Biochemist: The target is an aminotransferase class I/class II large domain-containing protein from Flavobacteriaceae, possibly just one domain of it. Its sequence is: MKDDTFVSNCYLLNKNIRKYTISELKKLNCECISSNTNFIYFSLSNYKKHYFKQLENNNIEGVRIYEEQGKWTRITVGKMDEMKKFIKAIE
The binder is a 93-residue minibinder, and the design that serves as the first running best is: SSEEKLKQVILVMAQFSAESVKNMSDSEARRRARRLLRVIKKNLGDRVDVSSLEDFVKKYGAKAFLNLVVLEGPEGIMSQKYKKNPEKYLSLQ

Predicted structure:
């Protein structure tokens, strides 16, 4: 299916950015919950490093979820370069 | 497990975005808020002050509550961040 309108193209681009981010999170052993929103919720239960230390070491700030709250967190889907920077920081 | 209980709440929270809440009718927002509160009470009632959330809905409305969920996620309702500046959730447009 090809999208010929600006609105359709923005929807497809955001969908592709979300798919990329979910795929990369799964490679890092993170279960993901997502819908057609701008959020991806993911689990840190099988993530092998210390998530917020990785963010801190790469100068990424954001809302954190305490470990005792069951290790689910979320990220807002931004532009592709922002998502690649995020993934690089936590790989 | 506590992680599975949190997951059940997240499955419902993940249905919402700022755009979807903005476009929602008031009656749909009330229905959605009621369902989410039931899920929160069932799964996180020992960790979340559900009465405080119910009071928030009564005072500020269902859309404000759904905006709280969108903006803060699970951490916000557990930490009660919404009590500090409730006006924040009245206008996410």
């Amino acid at each position: 299916m090809k999208d010929d309108t600006f609105v359709s193209n923005c929807y497809l681009l955001n969908k592709n950015i979300r798919k990329y981010t979910i795929s990369e999170l799964k490679k890092l052993n993170c279960e993901c919950i997502s819908s057609n929103t701008n959020f991806i919720y993911f689990s840190l239960s099988n993530y092998k490093k210390h998530y917020f230390k990785q963010l801190e070491n790469n100068n990424i700030e954001g809302v954190r979820i305490y470990e005792e709250q069951g290790k689910w967190t979320r990220i807002t889907v931004g532009k592709m370069d922002e998502m690649k920077k995020f993934i690089k920081a936590i790989e | 497990s506590s992680e599975e209980k949190l997951k059940q709440v997240i499955l419902v929270m993940a249905q919402f975005s700022a755009e979807s809440v903005k476009n929602m009718s008031d009656s749909e927002a009330r229905r959605r808020a009621r369902r989410l509160l039931r899920v929160i009470k069932k799964n996180l009632g020992d960790r979340v002050d559900v009465s405080s959330l119910e009071d928030f809905v009564k005072k500020y409305g269902a859309k404000a509550f759904l905006n709280l969920v969108v903006l803060e996620g699970p951490e916000g309702i557990m930490s009660q961040k919404y009590k500090k500046n409730p006006e924040k959730y009245l206008s996410l447009q």
Where do the two meet?

Structural biologist: On the target, the site combines strand residues, including Phe39, Tyr41, Ser43 and Trp72 to Arg74, with loop residues such as Glu31, Ile33, Ser35 and the stretch from Arg64 to Lys71. It is part greasy, part charged. The binder covers it mainly with helix 1, helped by helices 5 and 6. Both the structures and the direction of every binding change come from computation; no measurement has confirmed them.

Biochemist: Take Ile10→Trp + Pro74→Leu, in the binder's helices 1 and 6. How does that variant fare?

Structural biologist: It underperforms the running best by a wide margin in silico, so the starting design stands. Ile10 sits against the target's Ile33, Tyr41 and Trp72, and Pro74 against Tyr41. With both changed, the model no longer places the interface with confidence. Trp is much bulkier than Ile and may not fit there, but the pair doesn't show which substitution does the harm.

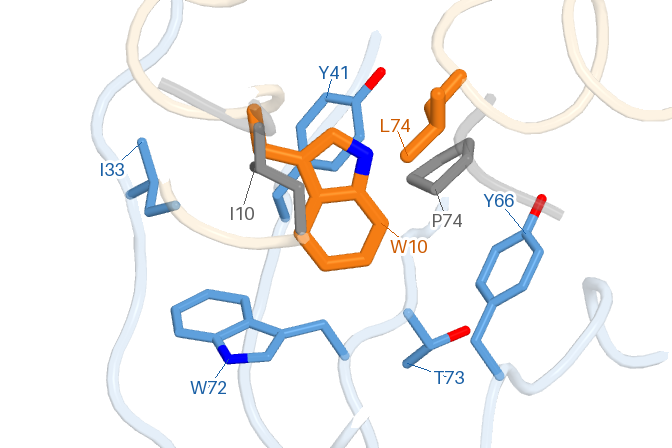
Ile10→Trp and Pro74→Leu, old side chains gray and new ones orange, near the target's Ile33, Tyr41, Tyr66, Trp72 and Thr73 in blue. Here and below, any dashes link polar atoms that lie close in one sampled model; only those that persist from model to model count as bonds in the text.

Biochemist: And Arg47→Glu + Glu75→Asp, one in a loop and one in helix 6?

Structural biologist: That variant is predicted to be neutral, and the running best is unchanged. Arg47 lies against the target's Gln69; Glu47 hydrogen-bonds to Tyr66 instead. Glu75 touches Ile65, while the shorter Asp75 only grazes Arg64. One modest contact replaces another at each position, which probably explains the small effect.

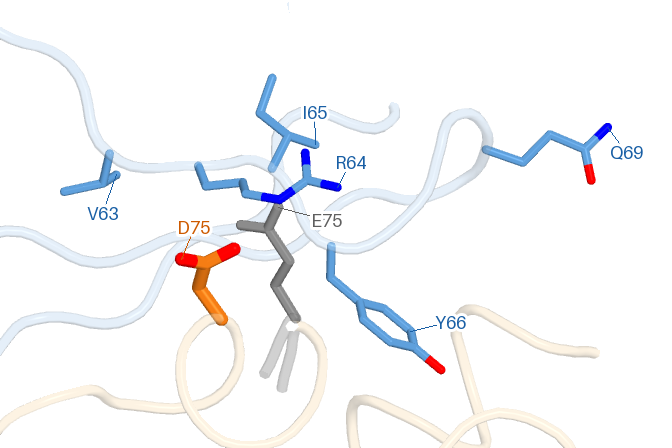
Glu75→Asp, with the target's Val63, Arg64, Ile65, Tyr66 and Gln69.

Biochemist: What about Glu3→Trp + Leu6→Ser, both near the start of helix 1?

Structural biologist: It is predicted to weaken binding severely and is not kept. Glu3 hydrogen-bonds to the target's Ser43 and Ser45 and rests on Gly70; Leu6 covers Trp72. Neither new residue has a dependable modelled position. Trp lacks the acid group that Glu3 offers the two serines, a likely part of the loss, though Leu6→Ser may contribute too.

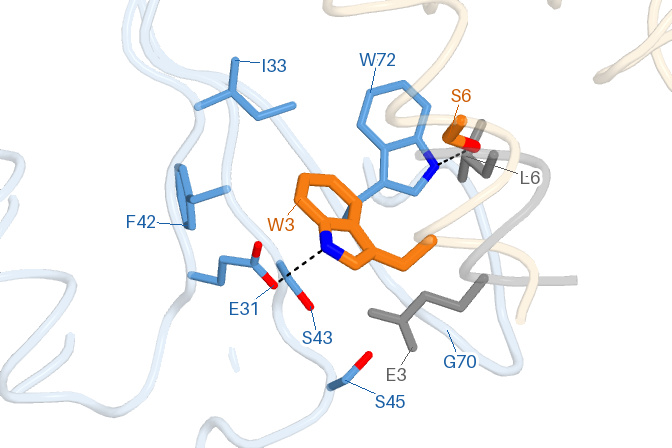
Glu3→Trp and Leu6→Ser, with the target's Glu31, Ile33, Phe42, Ser43, Ser45, Gly70 and Trp72.

Biochemist: Glu3→Lys + Ala14→Ser keeps position 3 polar. Both are in helix 1. Does that help?

Structural biologist: No, the variant is expected to reduce affinity, plainly though not drastically, and the starting design remains the running best. Lys3 keeps a hydrogen bond to the target's Ser45 but loses the one to Ser43 and the contact with Gly70. Ser14 retains what Ala14 had: a hydrogen bond from its own backbone to Ser35, and contact with Tyr41. The visible losses are therefore at position 3, where the charge is reversed.

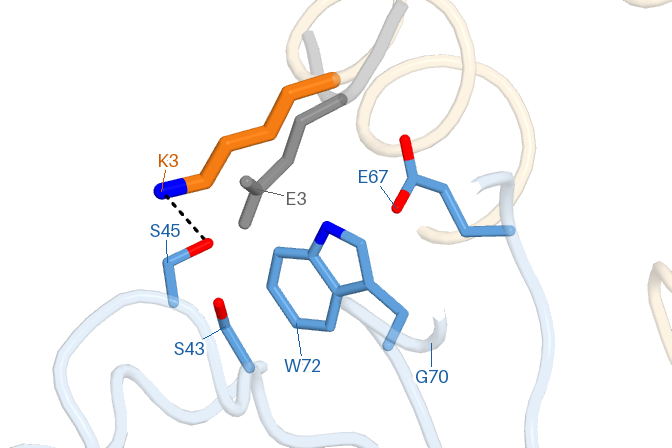
Glu3→Lys, with the target's Ser43, Ser45, Glu67, Gly70 and Trp72.

Biochemist: Next, Met13→Tyr + Lys81→Tyr, in helix 1 and in a loop near the C-terminal end.

Structural biologist: This one is predicted to be strongly deleterious and is dropped. Yet Met13 only brushes the target's Tyr41, and Lys81 has no lasting contact. The modelled interface becomes unreliable with the two tyrosines, and the few contacts at stake don't explain so large a fall.

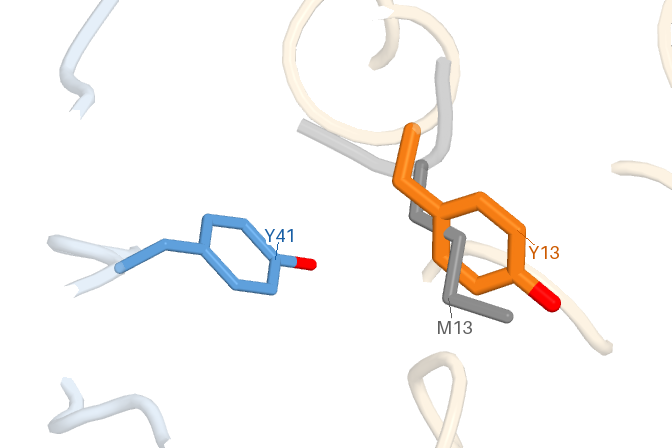
Met13→Tyr, with the target's Tyr41.

Biochemist: Val70→Gln + Leu71→Met changes two neighbours in helix 5. What is the outcome?

Structural biologist: The variant underperforms the running best in silico and is not carried forward. Val70 meets the target's Phe39 with its side chain, and the backbones of both residues hydrogen-bond to Arg74. Neither position is modelled with confidence afterwards. Polar Gln is probably a poorer partner for Phe39 than Val, but the effect of Leu71→Met can't be separated.

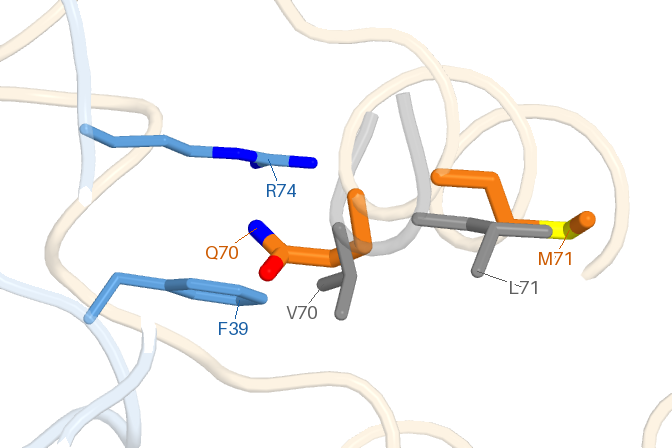
Val70→Gln and Leu71→Met, with the target's Phe39 and Arg74.

Biochemist: Lys7→Gln + Glu72→Gln removes two charges, one in helix 1 and one in helix 5. Is that tolerated?

Structural biologist: It is expected to reduce affinity greatly, so the starting design stays in place. Lys7 forms a salt bridge with the target's Glu31 and lies along Ile33 and Trp72. Glu72 has only a marginal contact with Arg74. Neutral Gln can't form the salt bridge at position 7, a plausible reason for some of the loss of a confident interface.

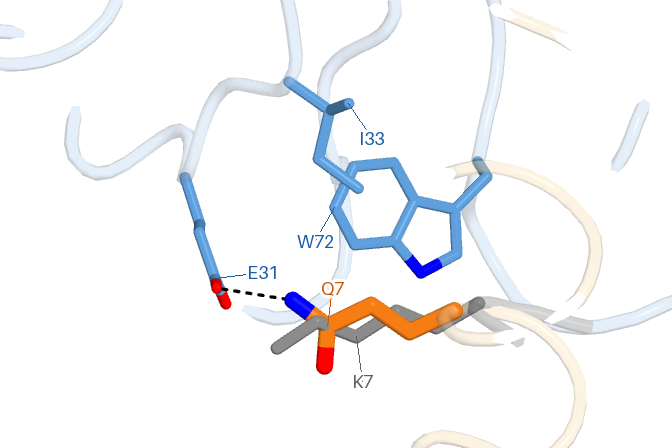
Lys7→Gln, with the target's Glu31, Ile33 and Trp72.

Biochemist: Then Leu6→Phe + Leu71→Val, in helices 1 and 5?

Structural biologist: Predicted neutral; the running best doesn't change. Phe6 still covers the target's Trp72 and also reaches Tyr66, as a larger aromatic side chain might. Val71 keeps its backbone hydrogen bond to Arg74, and the unchanged Glu72 gains a salt bridge with Arg64. These apparent gains bring no predicted advantage, and the contacts don't say why.

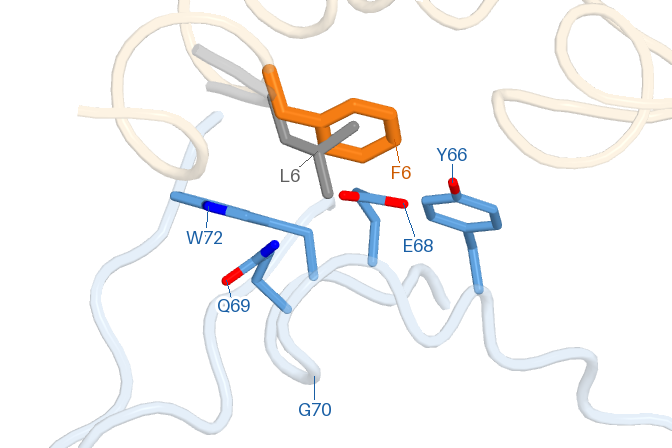
Leu6→Phe, with the target's Tyr66, Glu68, Gln69, Gly70 and Trp72.

Biochemist: Glu3→Asp + Leu6→Glu revisits the start of helix 1, with an acid at both positions.

Structural biologist: This variant outperforms the running best in silico and replaces it. Asp3 keeps the hydrogen bond to the target's Ser45 and adds side-chain and backbone hydrogen bonds to Trp72, giving up Ser43 and Gly70. Glu6 touches Gly70, Lys71 and Trp72 and hydrogen-bonds to the backbone of the last two. Glu75 also gains a hydrogen bond to Thr73. An acid beside Lys71 is a sensible charge match, but the credit belongs to the pair.

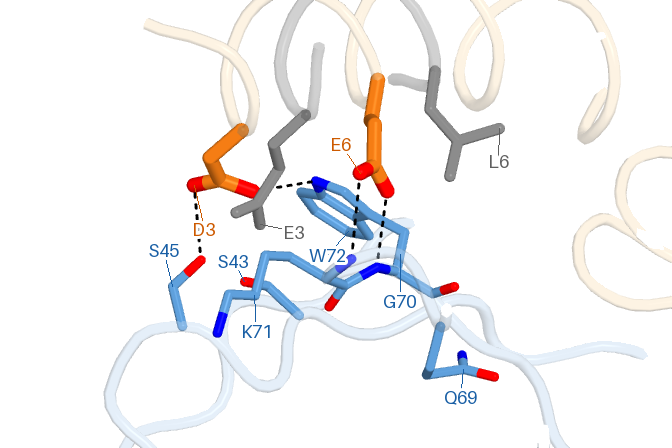
Glu3→Asp and Leu6→Glu, with the target's Ser43, Ser45, Gln69, Gly70, Lys71 and Trp72.

Biochemist: On that new background, how does Gly73→Ser + Lys81→Glu do? Both sit in loops.

Structural biologist: It is predicted to be strongly deleterious, and the Asp3/Glu6 design is retained. Gly73 makes only slight contact with the target's Arg74, while Lys81 sits near Arg64, a like charge. Glu81 should suit Arg64 better on charge alone, yet the model loses confidence in the interface. The contacts don't explain the drop or show which substitution causes it.

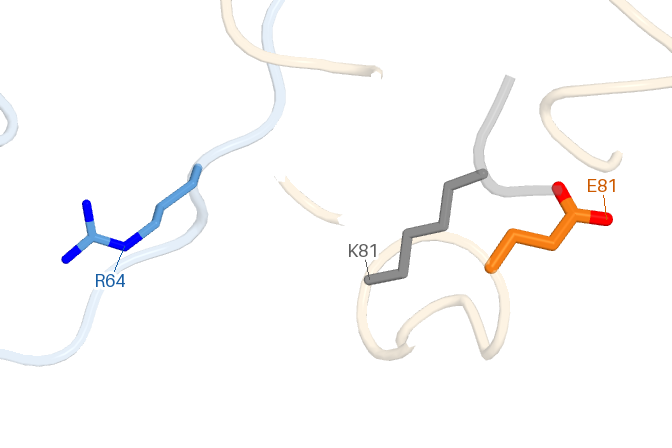
Lys81→Glu, with the target's Arg64.

Biochemist: Ala14→Leu + Pro74→Ser, in helices 1 and 6?

Structural biologist: The variant is predicted to weaken binding, and the running best holds. Leu14 still touches the target's Tyr41 but loses the backbone hydrogen bond to Ser35. Ser74 has only faint contact with Tyr41 and Trp72. Elsewhere Ser17 loses Thr37 and Val70 loses Phe39, despite new hydrogen bonds from Asp3 to Ser43 and from Arg47 to the backbone of Gln69. Leu's extra bulk may disturb the close fit at Ala14.

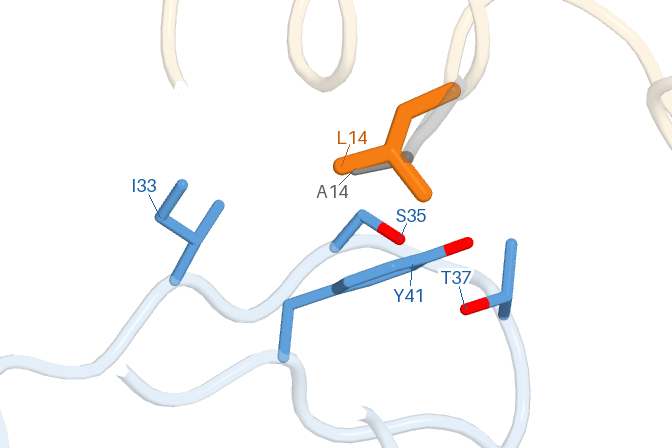
Ala14→Leu, with the target's Ile33, Ser35, Thr37 and Tyr41.

Biochemist: What does Asp3→Leu + Ala14→Lys do, both in helix 1?

Structural biologist: It falls far below the running best in the predictions and is discarded. Asp3 hydrogen-bonds to the target's Ser45 and Trp72; Ala14 supplies the backbone hydrogen bond to Ser35 and contact with Tyr41. No confident placement survives for either replacement. The side chain of Leu can't hydrogen-bond, which probably costs something at position 3, but Lys14 is an equally open suspect.

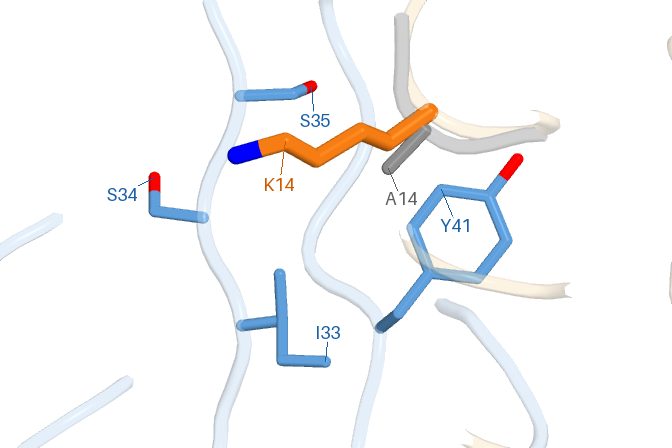
Ala14→Lys, with the target's Ile33, Ser34, Ser35 and Tyr41.

Biochemist: Phe16→His + Glu75→Leu, in a loop and in helix 6?

Structural biologist: That is expected to reduce affinity sharply, so nothing is carried forward. Glu75 lies against the target's Tyr66 and Thr73 and hydrogen-bonds to Thr73; Leu75 keeps only Tyr66. Phe16 lightly touches Thr37 and Phe39, and His16 only Thr37. Losing Glu75's polar group is a likely factor, with the share due to His16 unresolved.

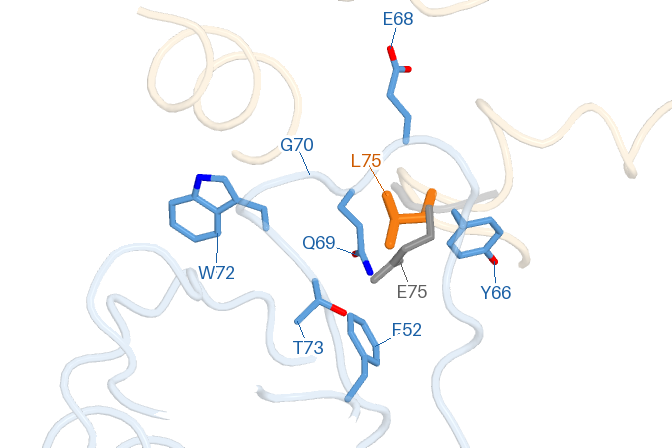
Glu75→Leu, with the target's Phe52, Tyr66, Glu68, Gln69, Gly70, Trp72 and Thr73.

Biochemist: Leu68→Phe + Ile77→Leu swaps greasy residues for greasy residues in helices 5 and 6. Any effect?

Structural biologist: It is predicted to be beneficial, and the variant becomes the running best. Neither position has a steady contact with the target before or after. The interface therefore doesn't explain the gain; any influence would have to be indirect, and the two substitutions can't be told apart.

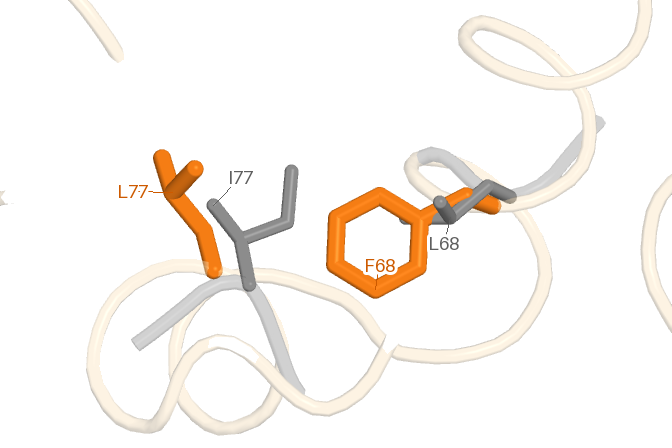
Leu68→Phe and Ile77→Leu, with no target residue close enough to be drawn.

Biochemist: Now Asp3→Glu + Ile10→Leu, two conservative substitutions in helix 1.

Structural biologist: The variant is nonetheless predicted to be strongly deleterious, and the running best stays. Glu3 hydrogen-bonds to the target's Ser43 and Ser45 and keeps its backbone bond to Trp72, but loses the side-chain one and comes close to the like-charged Glu31. Leu10 keeps Tyr41 and Trp72 but not Ile33. Glu6 and Val69 each lose a hydrogen bond as well. The longer acid near Glu31 may be unfavourable, though Leu10 could matter as much.

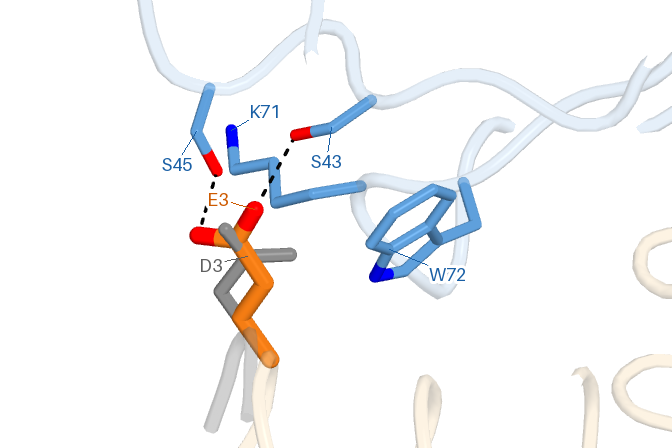
Asp3→Glu, with the target's Ser43, Ser45, Lys71 and Trp72.

Biochemist: Leu71→Ala + Lys81→Glu brings Glu81 back, this time with a change in helix 5.

Structural biologist: Here the variant is predicted to strengthen binding, and it is carried forward. Ala71 loses the backbone hydrogen bond to the target's Arg74. Glu81, however, forms a salt bridge with Arg64, where Lys81 had a like charge nearby, and also touches Tyr66. Glu72 gains a hydrogen bond to Tyr66, and Ser79 one to the backbone of Glu67. The charge match at Arg64 is a reasonable explanation, though Ala71 may play a part.

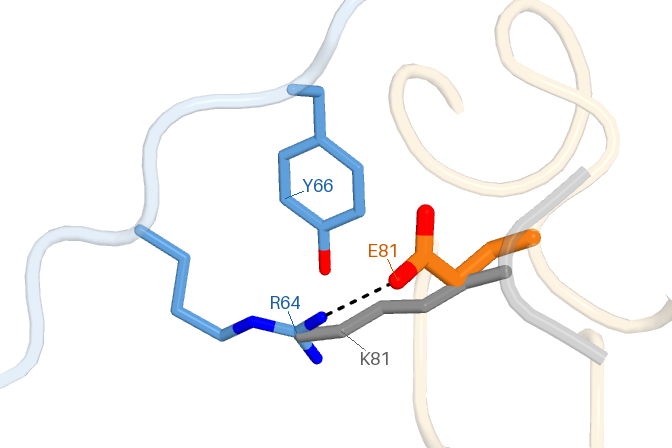
Lys81→Glu, with the target's Arg64 and Tyr66.

Biochemist: And Val70→Ala + Glu75→Lys, in helices 5 and 6?

Structural biologist: It underperforms the running best by a large margin in silico and is rejected. Ala70 keeps the backbone hydrogen bond to the target's Arg74 but no longer reaches Phe39, as its smaller side chain might suggest. Lys75 still touches Phe52, Tyr66 and Thr73, but trades the hydrogen bond to Thr73 for one to the backbone of Gly70. The two effects remain entangled.

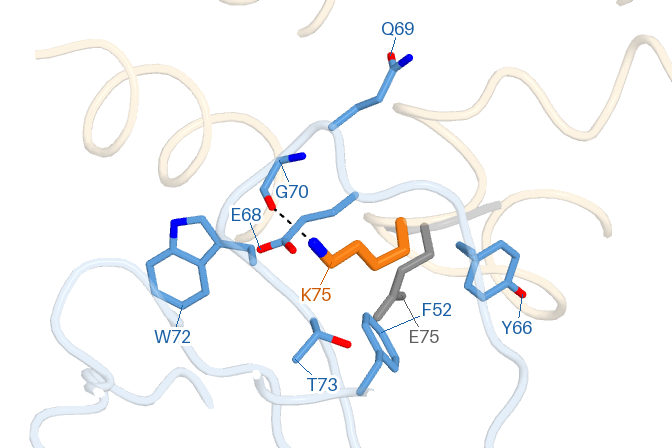
Glu75→Lys, with the target's Phe52, Tyr66, Glu68, Gln69, Gly70, Trp72 and Thr73.

Biochemist: So which design is the overall best?

Structural biologist: The one with Leu71→Ala + Lys81→Glu, which also carries Glu3→Asp, Leu6→Glu, Leu68→Phe and Ile77→Leu. It is predicted to bind far better than the starting design, with a confidently modelled interface. Its sequence is: SSDEKEKQVILVMAQFSAESVKNMSDSEARRRARRLLRVIKKNLGDRVDVSSLEDFVKKYGAKAFLNFVVAEGPEGLMSQEYKKNPEKYLSLQ

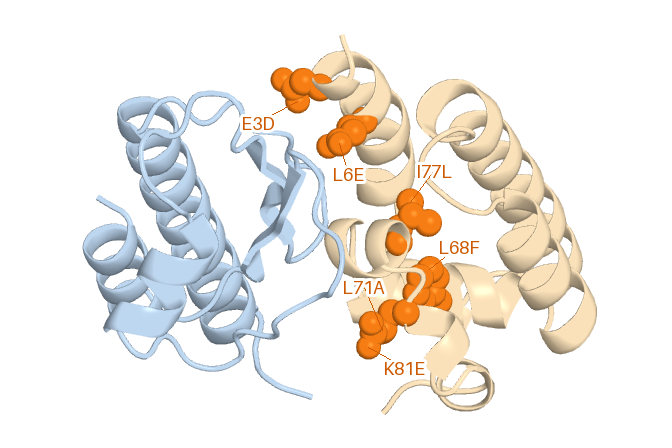
The whole final complex, target pale blue and binder pale orange, with side chains that differ from the start as orange spheres.

Biochemist: What, then, does this target want from a binder?

Structural biologist: The predictions favor acids at binder positions 3 and 6, facing the target's Ser43, Ser45 and the Gly70 to Trp72 stretch. Asp3 belongs to the best design, while Trp, Lys and Leu there all appear in losing pairs. Position 6 also accepts Phe without predicted loss.

Lys7 is worth keeping for Glu31, and Ile10 for Ile33, Tyr41 and Trp72; both Trp10 and Leu10 occur in poor variants. Small Ala14 suits the spot by Ser35 and Tyr41, and Leu or Lys there is best avoided. Val70 fits Phe39, and Pro74 is the safer choice near Tyr41.

Along the target's Arg64, Tyr66 and Thr73, acids are favored at positions 72, 75 and 81. Glu81 needs some caution, since it also appears in a failed pair with Ser73. Position 71 looks more tolerant: Val is neutral in its pair, and Ala is part of the best design.

Because the substitutions come in pairs, most of these are leanings rather than proofs. And as positions 68 and 77 show, a predicted gain need not come from a residue that touches the target.